# Side-chain swaps in a minibinder against a clostridial PD(D/E)XK protein

An isoleucine on one strand of the target offers a binder both a hydrophobic side chain to lean on and a backbone open to hydrogen bonding. The target is a PD(D/E)XK endonuclease domain-containing protein from Clostridia, and its partner here is a 64-residue minibinder. Every structure is a model, and every judgment of binding comes from a calculation on the predicted interface, with nothing measured.

Target sequence: MSSNINFNTENEMINEARHILSGMGITSFLGVPCFSRCIDLVLSIDNKLIAIEFKLHDWRRGMIQAEHHLVAVDFSYVCLPAKSVTEKMQNMFVKSDVGLMMFTVNGKSPFKIIFPAKPSKKKWDIGERWLRKALETGVAR

Starting binder: NLYLEAYQVLQRAQRGELTRKQAYRIFAEVMKKAGYTEEEIEDNFKNYLFFNPDGYKPEGEEEQ

Here is the predicted structure of the unmutated complex.
């Protein structure tokens, strides 16, 4: 018997992740503007910014989107529903600066890191400053 | 690939084969060979522990 844990939309997965993060006492920021795009979810851990882009299936498009976020954050991830990692996925993510997470329904954390992201080499002071300002005005309220 | 090797150490640790301290020491050694700084390695490992908090071998001899 295989698990039948499914999300019908990316928002369902994002909302469940935020619910779990809230239970862990971790503040998360939804739909954060980043230039002409939006980052699905942003976390701050030890003053390092982590962007997470959620996809139900299209990890390649997720990687492209997640790579764009490297201009504003320290680490960028694609998050997929838990599934097997194919050889093609492994080869692509290992060579990328973008990391891979799987959503974990039964874990204490909503994410299990499969491939840790590499620290951004593209982070731009202006981009990061804009992002942090957006986060801090949200958090203060 | 050294990055993949470093990551596989973390996977083994989470299966109960290593303590968090042992995992860090091995992970850091491999990541230094790959050219990462101490700060980069610490940030990566902290993120990994944060999201993968369970499964590690208990620390020390005071454990049951």

That isoleucine is I113. The binder's third helix and following loop lie against it and the surrounding surface, while the first helix meets the target around P116. Each variant is compared with the baseline, the best design so far.

## F51I

Binder F51, on helix 3, nestles among target L43, I45, I50, M101, F111 and I113. With isoleucine here, the variant ranks far worse and has no reliable pose. A shorter, β-branched side chain probably cannot fill the space the ring occupies. F51 stays.

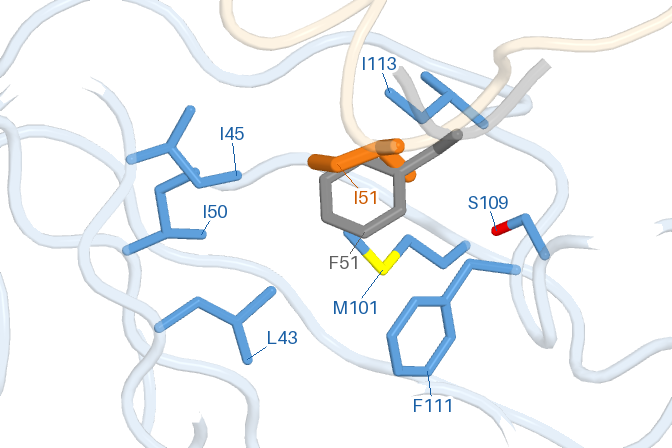
F51I among target I45, M101, F111 and I113, with the old side chain gray, the new one orange and target residues blue. Here and below, any dashes link polar atoms that lie close in one sampled model; a bond that most other predictions lack is treated as absent in the text.

## E40L

Leucine replaces binder E40, a helix 3 residue that rests on target P119 and forms a salt bridge with K121. The predicted loss is large, leaving the binder's placement uncertain. An acid may suit this lysine-bearing stretch better than a purely hydrophobic group, and E40 remains.

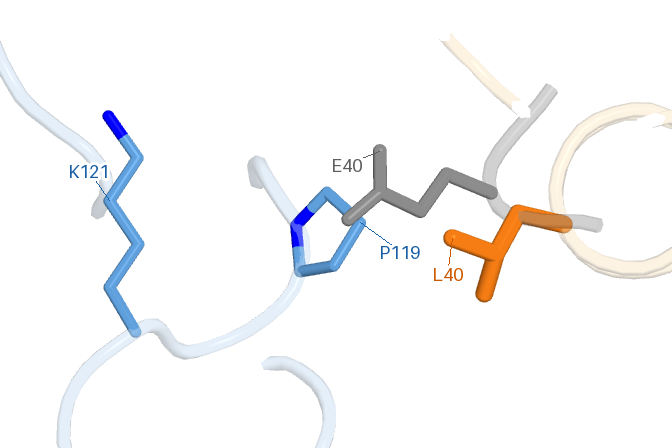
E40L beside target P119 and K121.

## F50H

On helix 3, binder F50 covers target M24, I26 and I45. Histidine comes out far behind in the prediction and is dropped. There is no dependable complex to inspect, but its compact ring may put polar atoms directly against the hydrophobic patch.

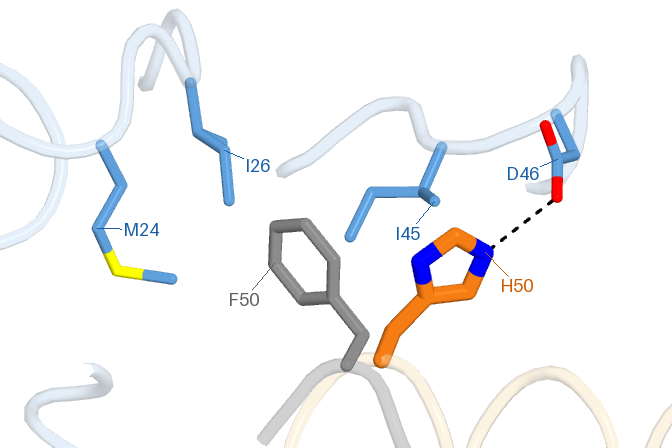
F50H with target M24, I26, I45 and D46.

## Y48W

Binder Y48, also on helix 3, leans on target I113. Tryptophan is strongly disfavored by the calculation, which finds no convincing arrangement of the pair. The fused rings may be too bulky beside the strand, so the baseline keeps tyrosine.

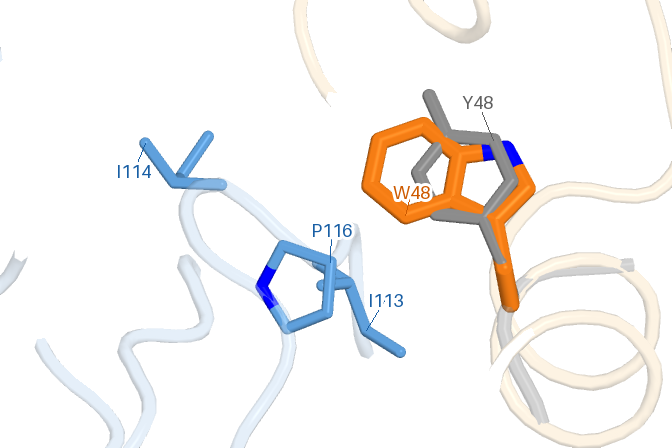
Y48W laid onto the earlier design's pose, near target I113, I114 and P116.

## L4T

This swap puts threonine at binder L4, where helix 1 touches target Q90. Predicted binding is much weaker, with no trustworthy pose. Threonine offers less nonpolar surface and is a poorer helix former, and either could matter. L4 is retained.

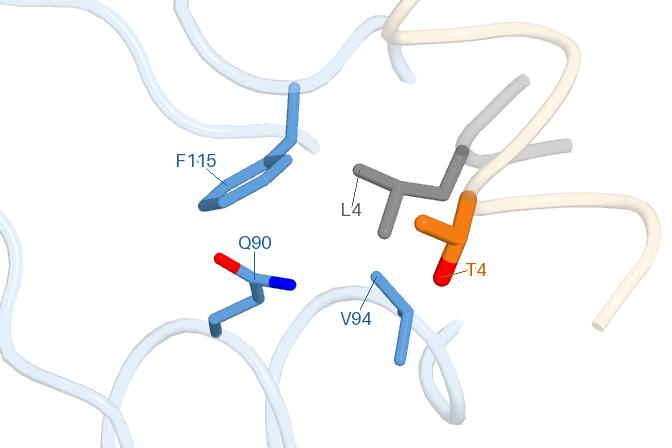
L4T near target Q90, V94 and F115.

## Y7V

Binder Y7 extends from helix 1 across target I114, F115 and P116. Swapping it for valine brings a large predicted gain. V7 touches only F115, so the gain does not come from broader contact. Perhaps tyrosine crowds the strand and a smaller group lets the helix settle. Y7V enters the baseline.

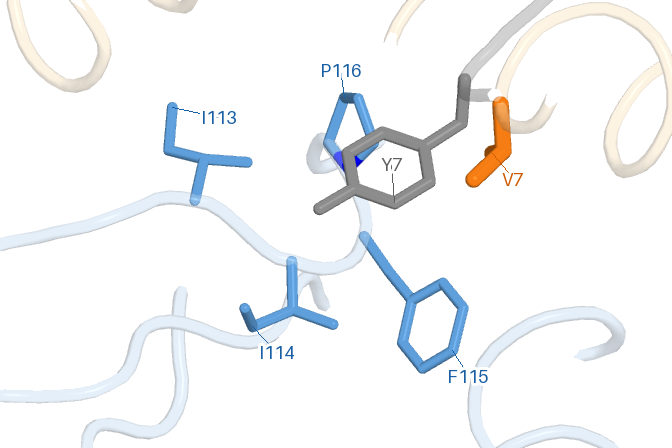
Y7V against target I113, I114, F115 and P116.

## F50K

Lysine now replaces binder F50 over target M24, I26 and I45. The variant ranks better, making Y7V+F50K the baseline. K50 keeps I26 and I45 but gives up M24, while neighboring binder F51 gains target L21 and I26 and loses L43.

Lysine can plausibly lay its methylenes on the patch and hold its charge out in solvent, which histidine cannot do. The histidine variant lacks Y7V, however, so the comparison is imperfect.

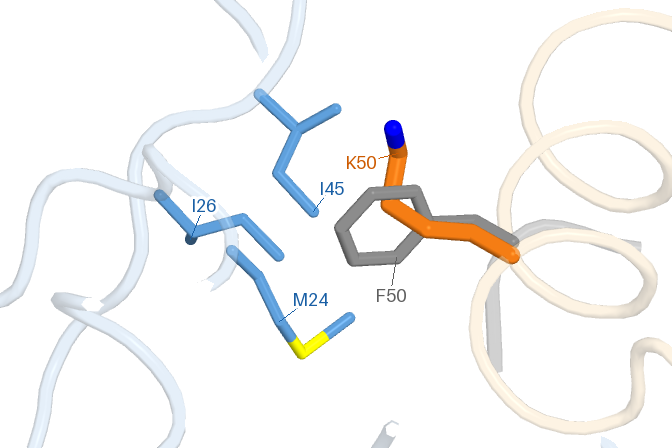
F50K over target M24, I26 and I45.

## N52E

In the loop after helix 3, binder N52 contacts target I113 and hydrogen-bonds to its backbone. Glutamate falls far behind in the prediction, and the binder cannot be placed with confidence. Being longer and lacking a side-chain donor, it probably cannot reproduce that bond. The swap is set aside.

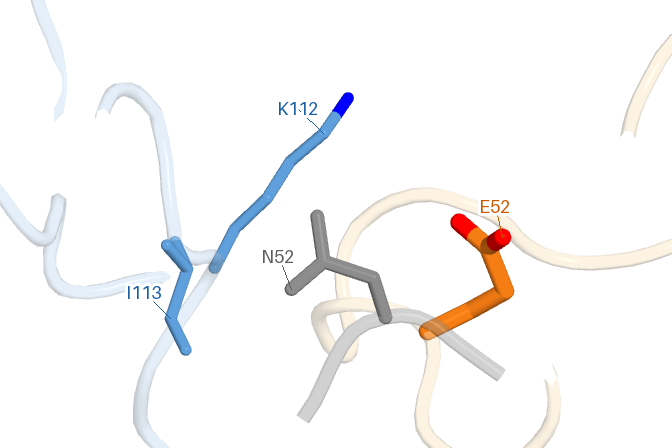
N52E superimposed on the earlier design's pose, beside target K112 and I113.

## N52W

Tryptophan takes the place of the same binder asparagine against target I113. It ranks far worse, again without a credible complex. Although indole has a donor, its size and geometry seem ill suited to this backbone contact. N52 stays.

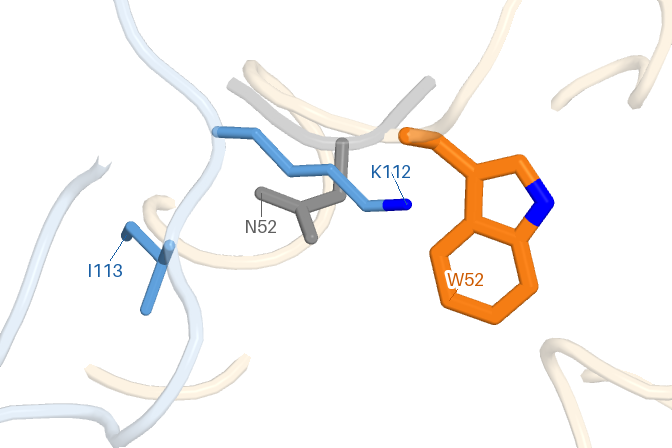
N52W laid onto the earlier design's pose, with target K112 and I113.

## D43Y

Binder D43, on helix 3, lies against target K48 and F75 and pairs with the lysine's charge. Tyrosine leaves predicted binding about the same. Y43 still touches both residues, trading the salt bridge for a hydrogen bond to the target's I45 backbone.

Elsewhere, binder E39 and E40 lose their bridges to target K48 and K121, and binder K50 leaves target I26. These changes may simply cancel, and the baseline keeps D43.

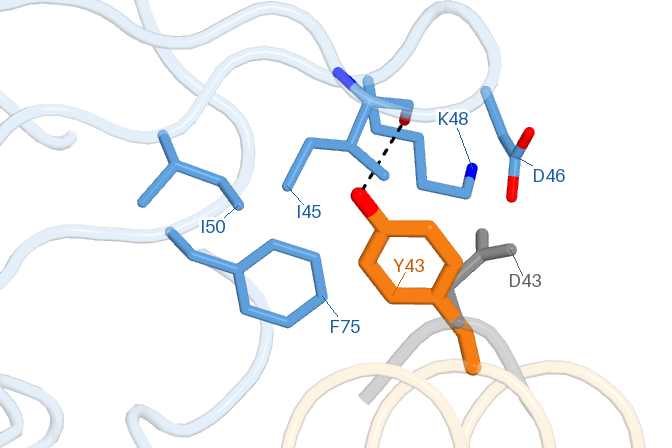
D43Y near target I45, K48 and F75.

## L10I

Binder L10 meets target P116 from helix 1. Its isomer isoleucine produces a large predicted loss, with no well-defined pose. Branching next to the backbone may disturb the helix or its packing, though the contacts alone do not explain so large an effect. Leucine is kept.

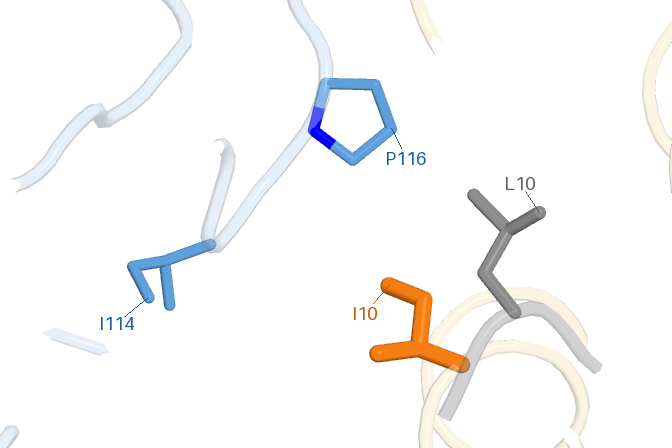
L10I overlaid on the earlier design's pose, near target I114 and P116.

## F51L

Leucine replaces binder F51, which in this baseline reaches target L21, M24, I26, I45, M101, F111 and I113. The calculation strongly disfavors it. Of those partners, L51 keeps only I45, F111 and I113, and it adds a backbone hydrogen bond to target S109.

Binder N47 picks up target I50 and F75, and binder D54 bonds to the target's K108 backbone. Meanwhile, binder E39 loses its bridge to target K48, and binder K50 loses target I26. The additions apparently cannot make up for an underfilled pocket, and F51 remains.

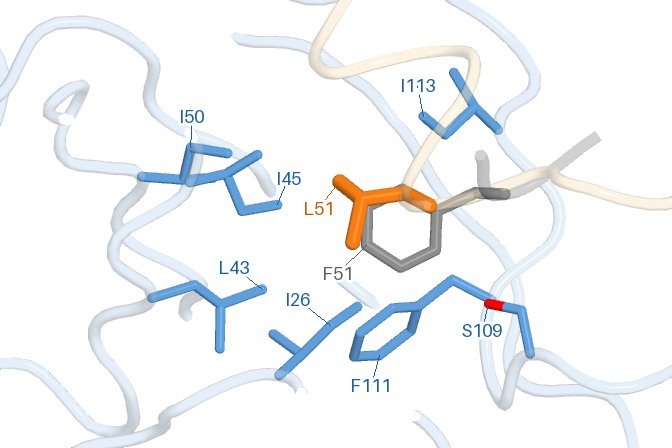
F51L among target I26, I45, S109, F111 and I113.

## Y36F

Binder Y36 sits in a loop against target P119 and K121, and phenylalanine removes just its hydroxyl. Predicted binding is much weaker and the docking is uncertain, so Y36 stays. No hydrogen bond to the target explains this; the hydroxyl might instead support the binder's own loop.

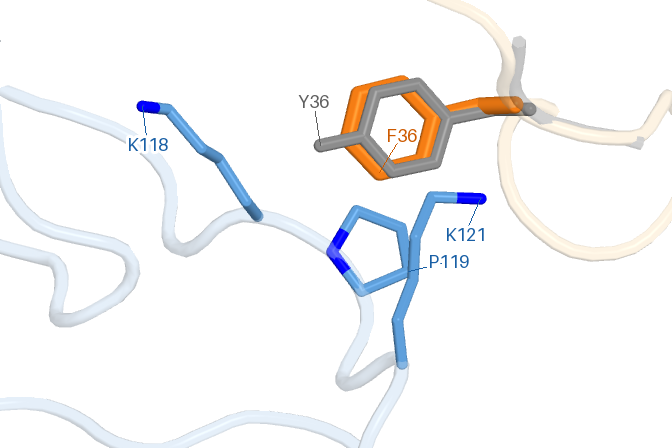
Y36F beside target K118, P119 and K121.

## F51Y

Tyrosine adds a hydroxyl to binder F51, in the pocket lined by target I45, M101, F111 and their neighbors. This variant ranks far worse, yields no reliable pose and is discarded. The pocket likely has neither room nor a polar partner for the hydroxyl.

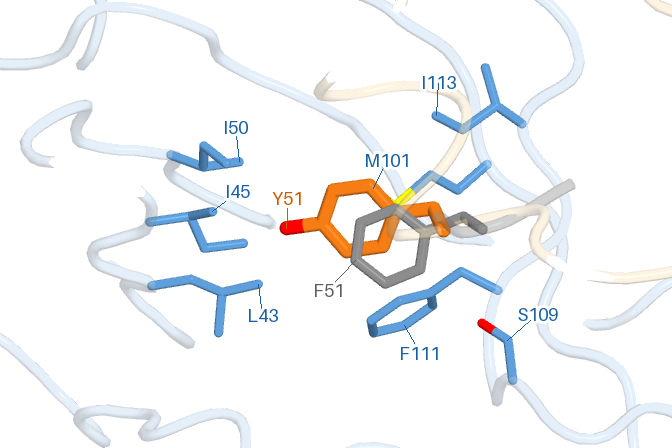
F51Y among target L43, I45, M101, F111 and I113.

## N44M

Binder N44, on helix 3, touches target F75 and hydrogen-bonds to the backbone of A117. Methionine comes out ahead in the prediction, and the baseline becomes Y7V+F50K+N44M. M44 rests on target P119 instead.

Binder L10 loses target P116, binder E40 its bridge to target K121, and binder F51 its contact with target L21. A flexible nonpolar chain fitted against proline may outweigh these losses, although the contacts do not settle the matter.

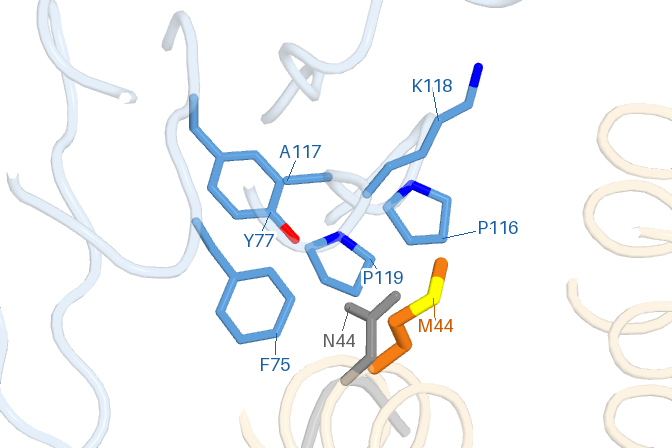
N44M with target F75, A117 and P119.

## E40D

Aspartate shortens binder E40, which now contacts only target P119. The ranking is essentially unchanged, so E40 stays. D40 holds the same contact. Taken with E40L, this suggests that acidic or polar character matters more here than reach or a particular salt bridge.

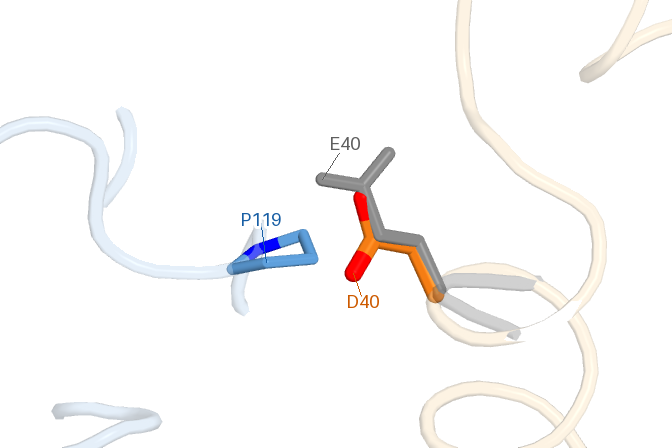
E40D next to target P119.

## M44F

Phenylalanine replaces binder M44 against target P119. The result is a large predicted loss and an unresolved placement. A rigid ring probably cannot fit a space that accepts small asparagine or flexible methionine. M44 is retained.

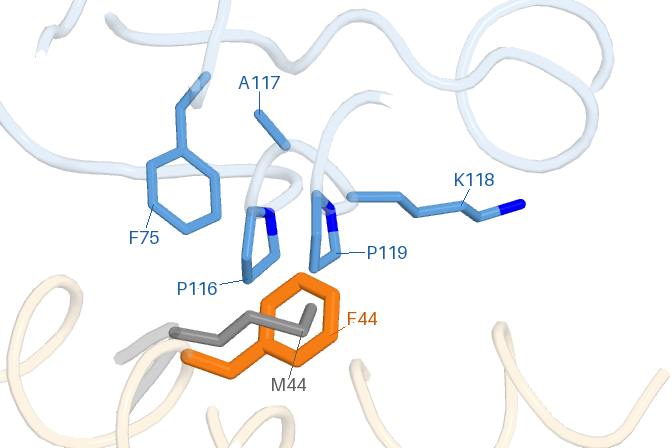
M44F near target F75, A117, K118 and P119.

## N47I

From helix 3, binder N47 only grazes target I45, I50, F75 and I113. Isoleucine comes out about level in the prediction. I47 sits against target I50 and F75, binder M44 gains target F75, and binder F51 regains target L21. The salt bridge from binder K46 to target D46 disappears, possibly offsetting the added packing. The swap is not carried forward.

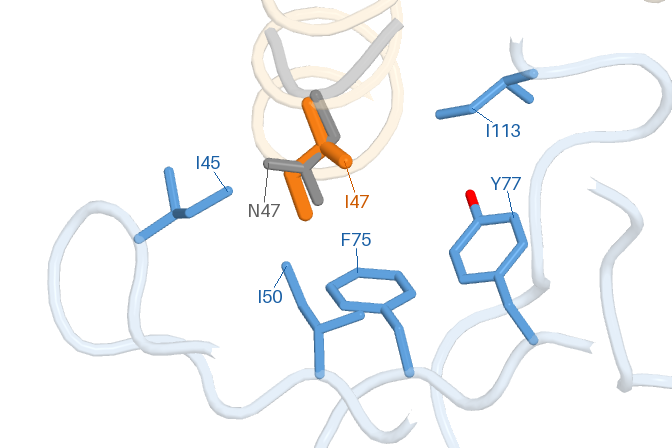
N47I among target I45, I50, F75 and I113.

## Y7V+F50K+N44M and what the target wants

The best design overall is Y7V+F50K+N44M, which ranks far better than the start and has a confidently predicted interface.

Final binder: NLYLEAVQVLQRAQRGELTRKQAYRIFAEVMKKAGYTEEEIEDMFKNYLKFNPDGYKPEGEEEQ

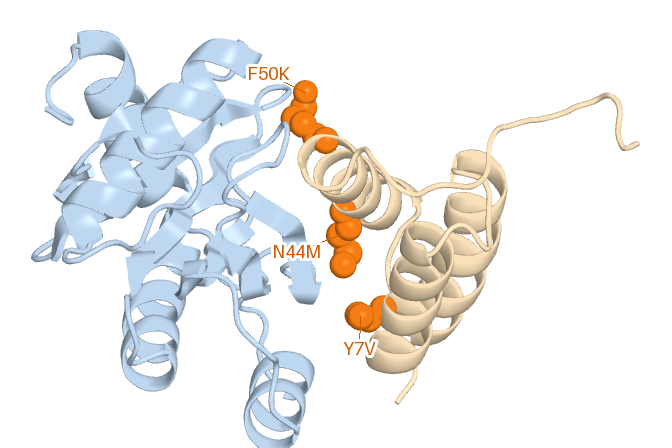
The whole final complex, with the target pale blue, the binder pale orange and the side chains of Y7V+F50K+N44M as orange spheres.

The predictions favor a binder anchored by phenylalanine at 51, filling the hydrophobic pocket around target I45, M101, F111 and I113. Aliphatic replacements and an added hydroxyl are both disfavored. Beside that anchor, binder Y48 lies on target I113 and binder N52 bonds to its backbone, and the larger replacements tried at both positions rank far worse.

Around this center, the calculation prefers compact or flexible binder side chains: valine at 7 against target F115, methionine at 44 against target P119, and lysine at 50 across target I26 and I45. It also favors keeping the binder's leucines at 4 and 10, tyrosine at 36 and an acid of either length at 40.

At the rim, binder E39 and D43 pair with target K48, binder K46 with target D46, and binder D54 with target K108, though exchanging some of these bridges for other contacts is about neutral. The predictions argue against a bulky ring at binder position 44, histidine at 50, and β-branched residues at 4 or 10. Throughout, they appear to reward the fit of a side chain more than the extent of its contacts.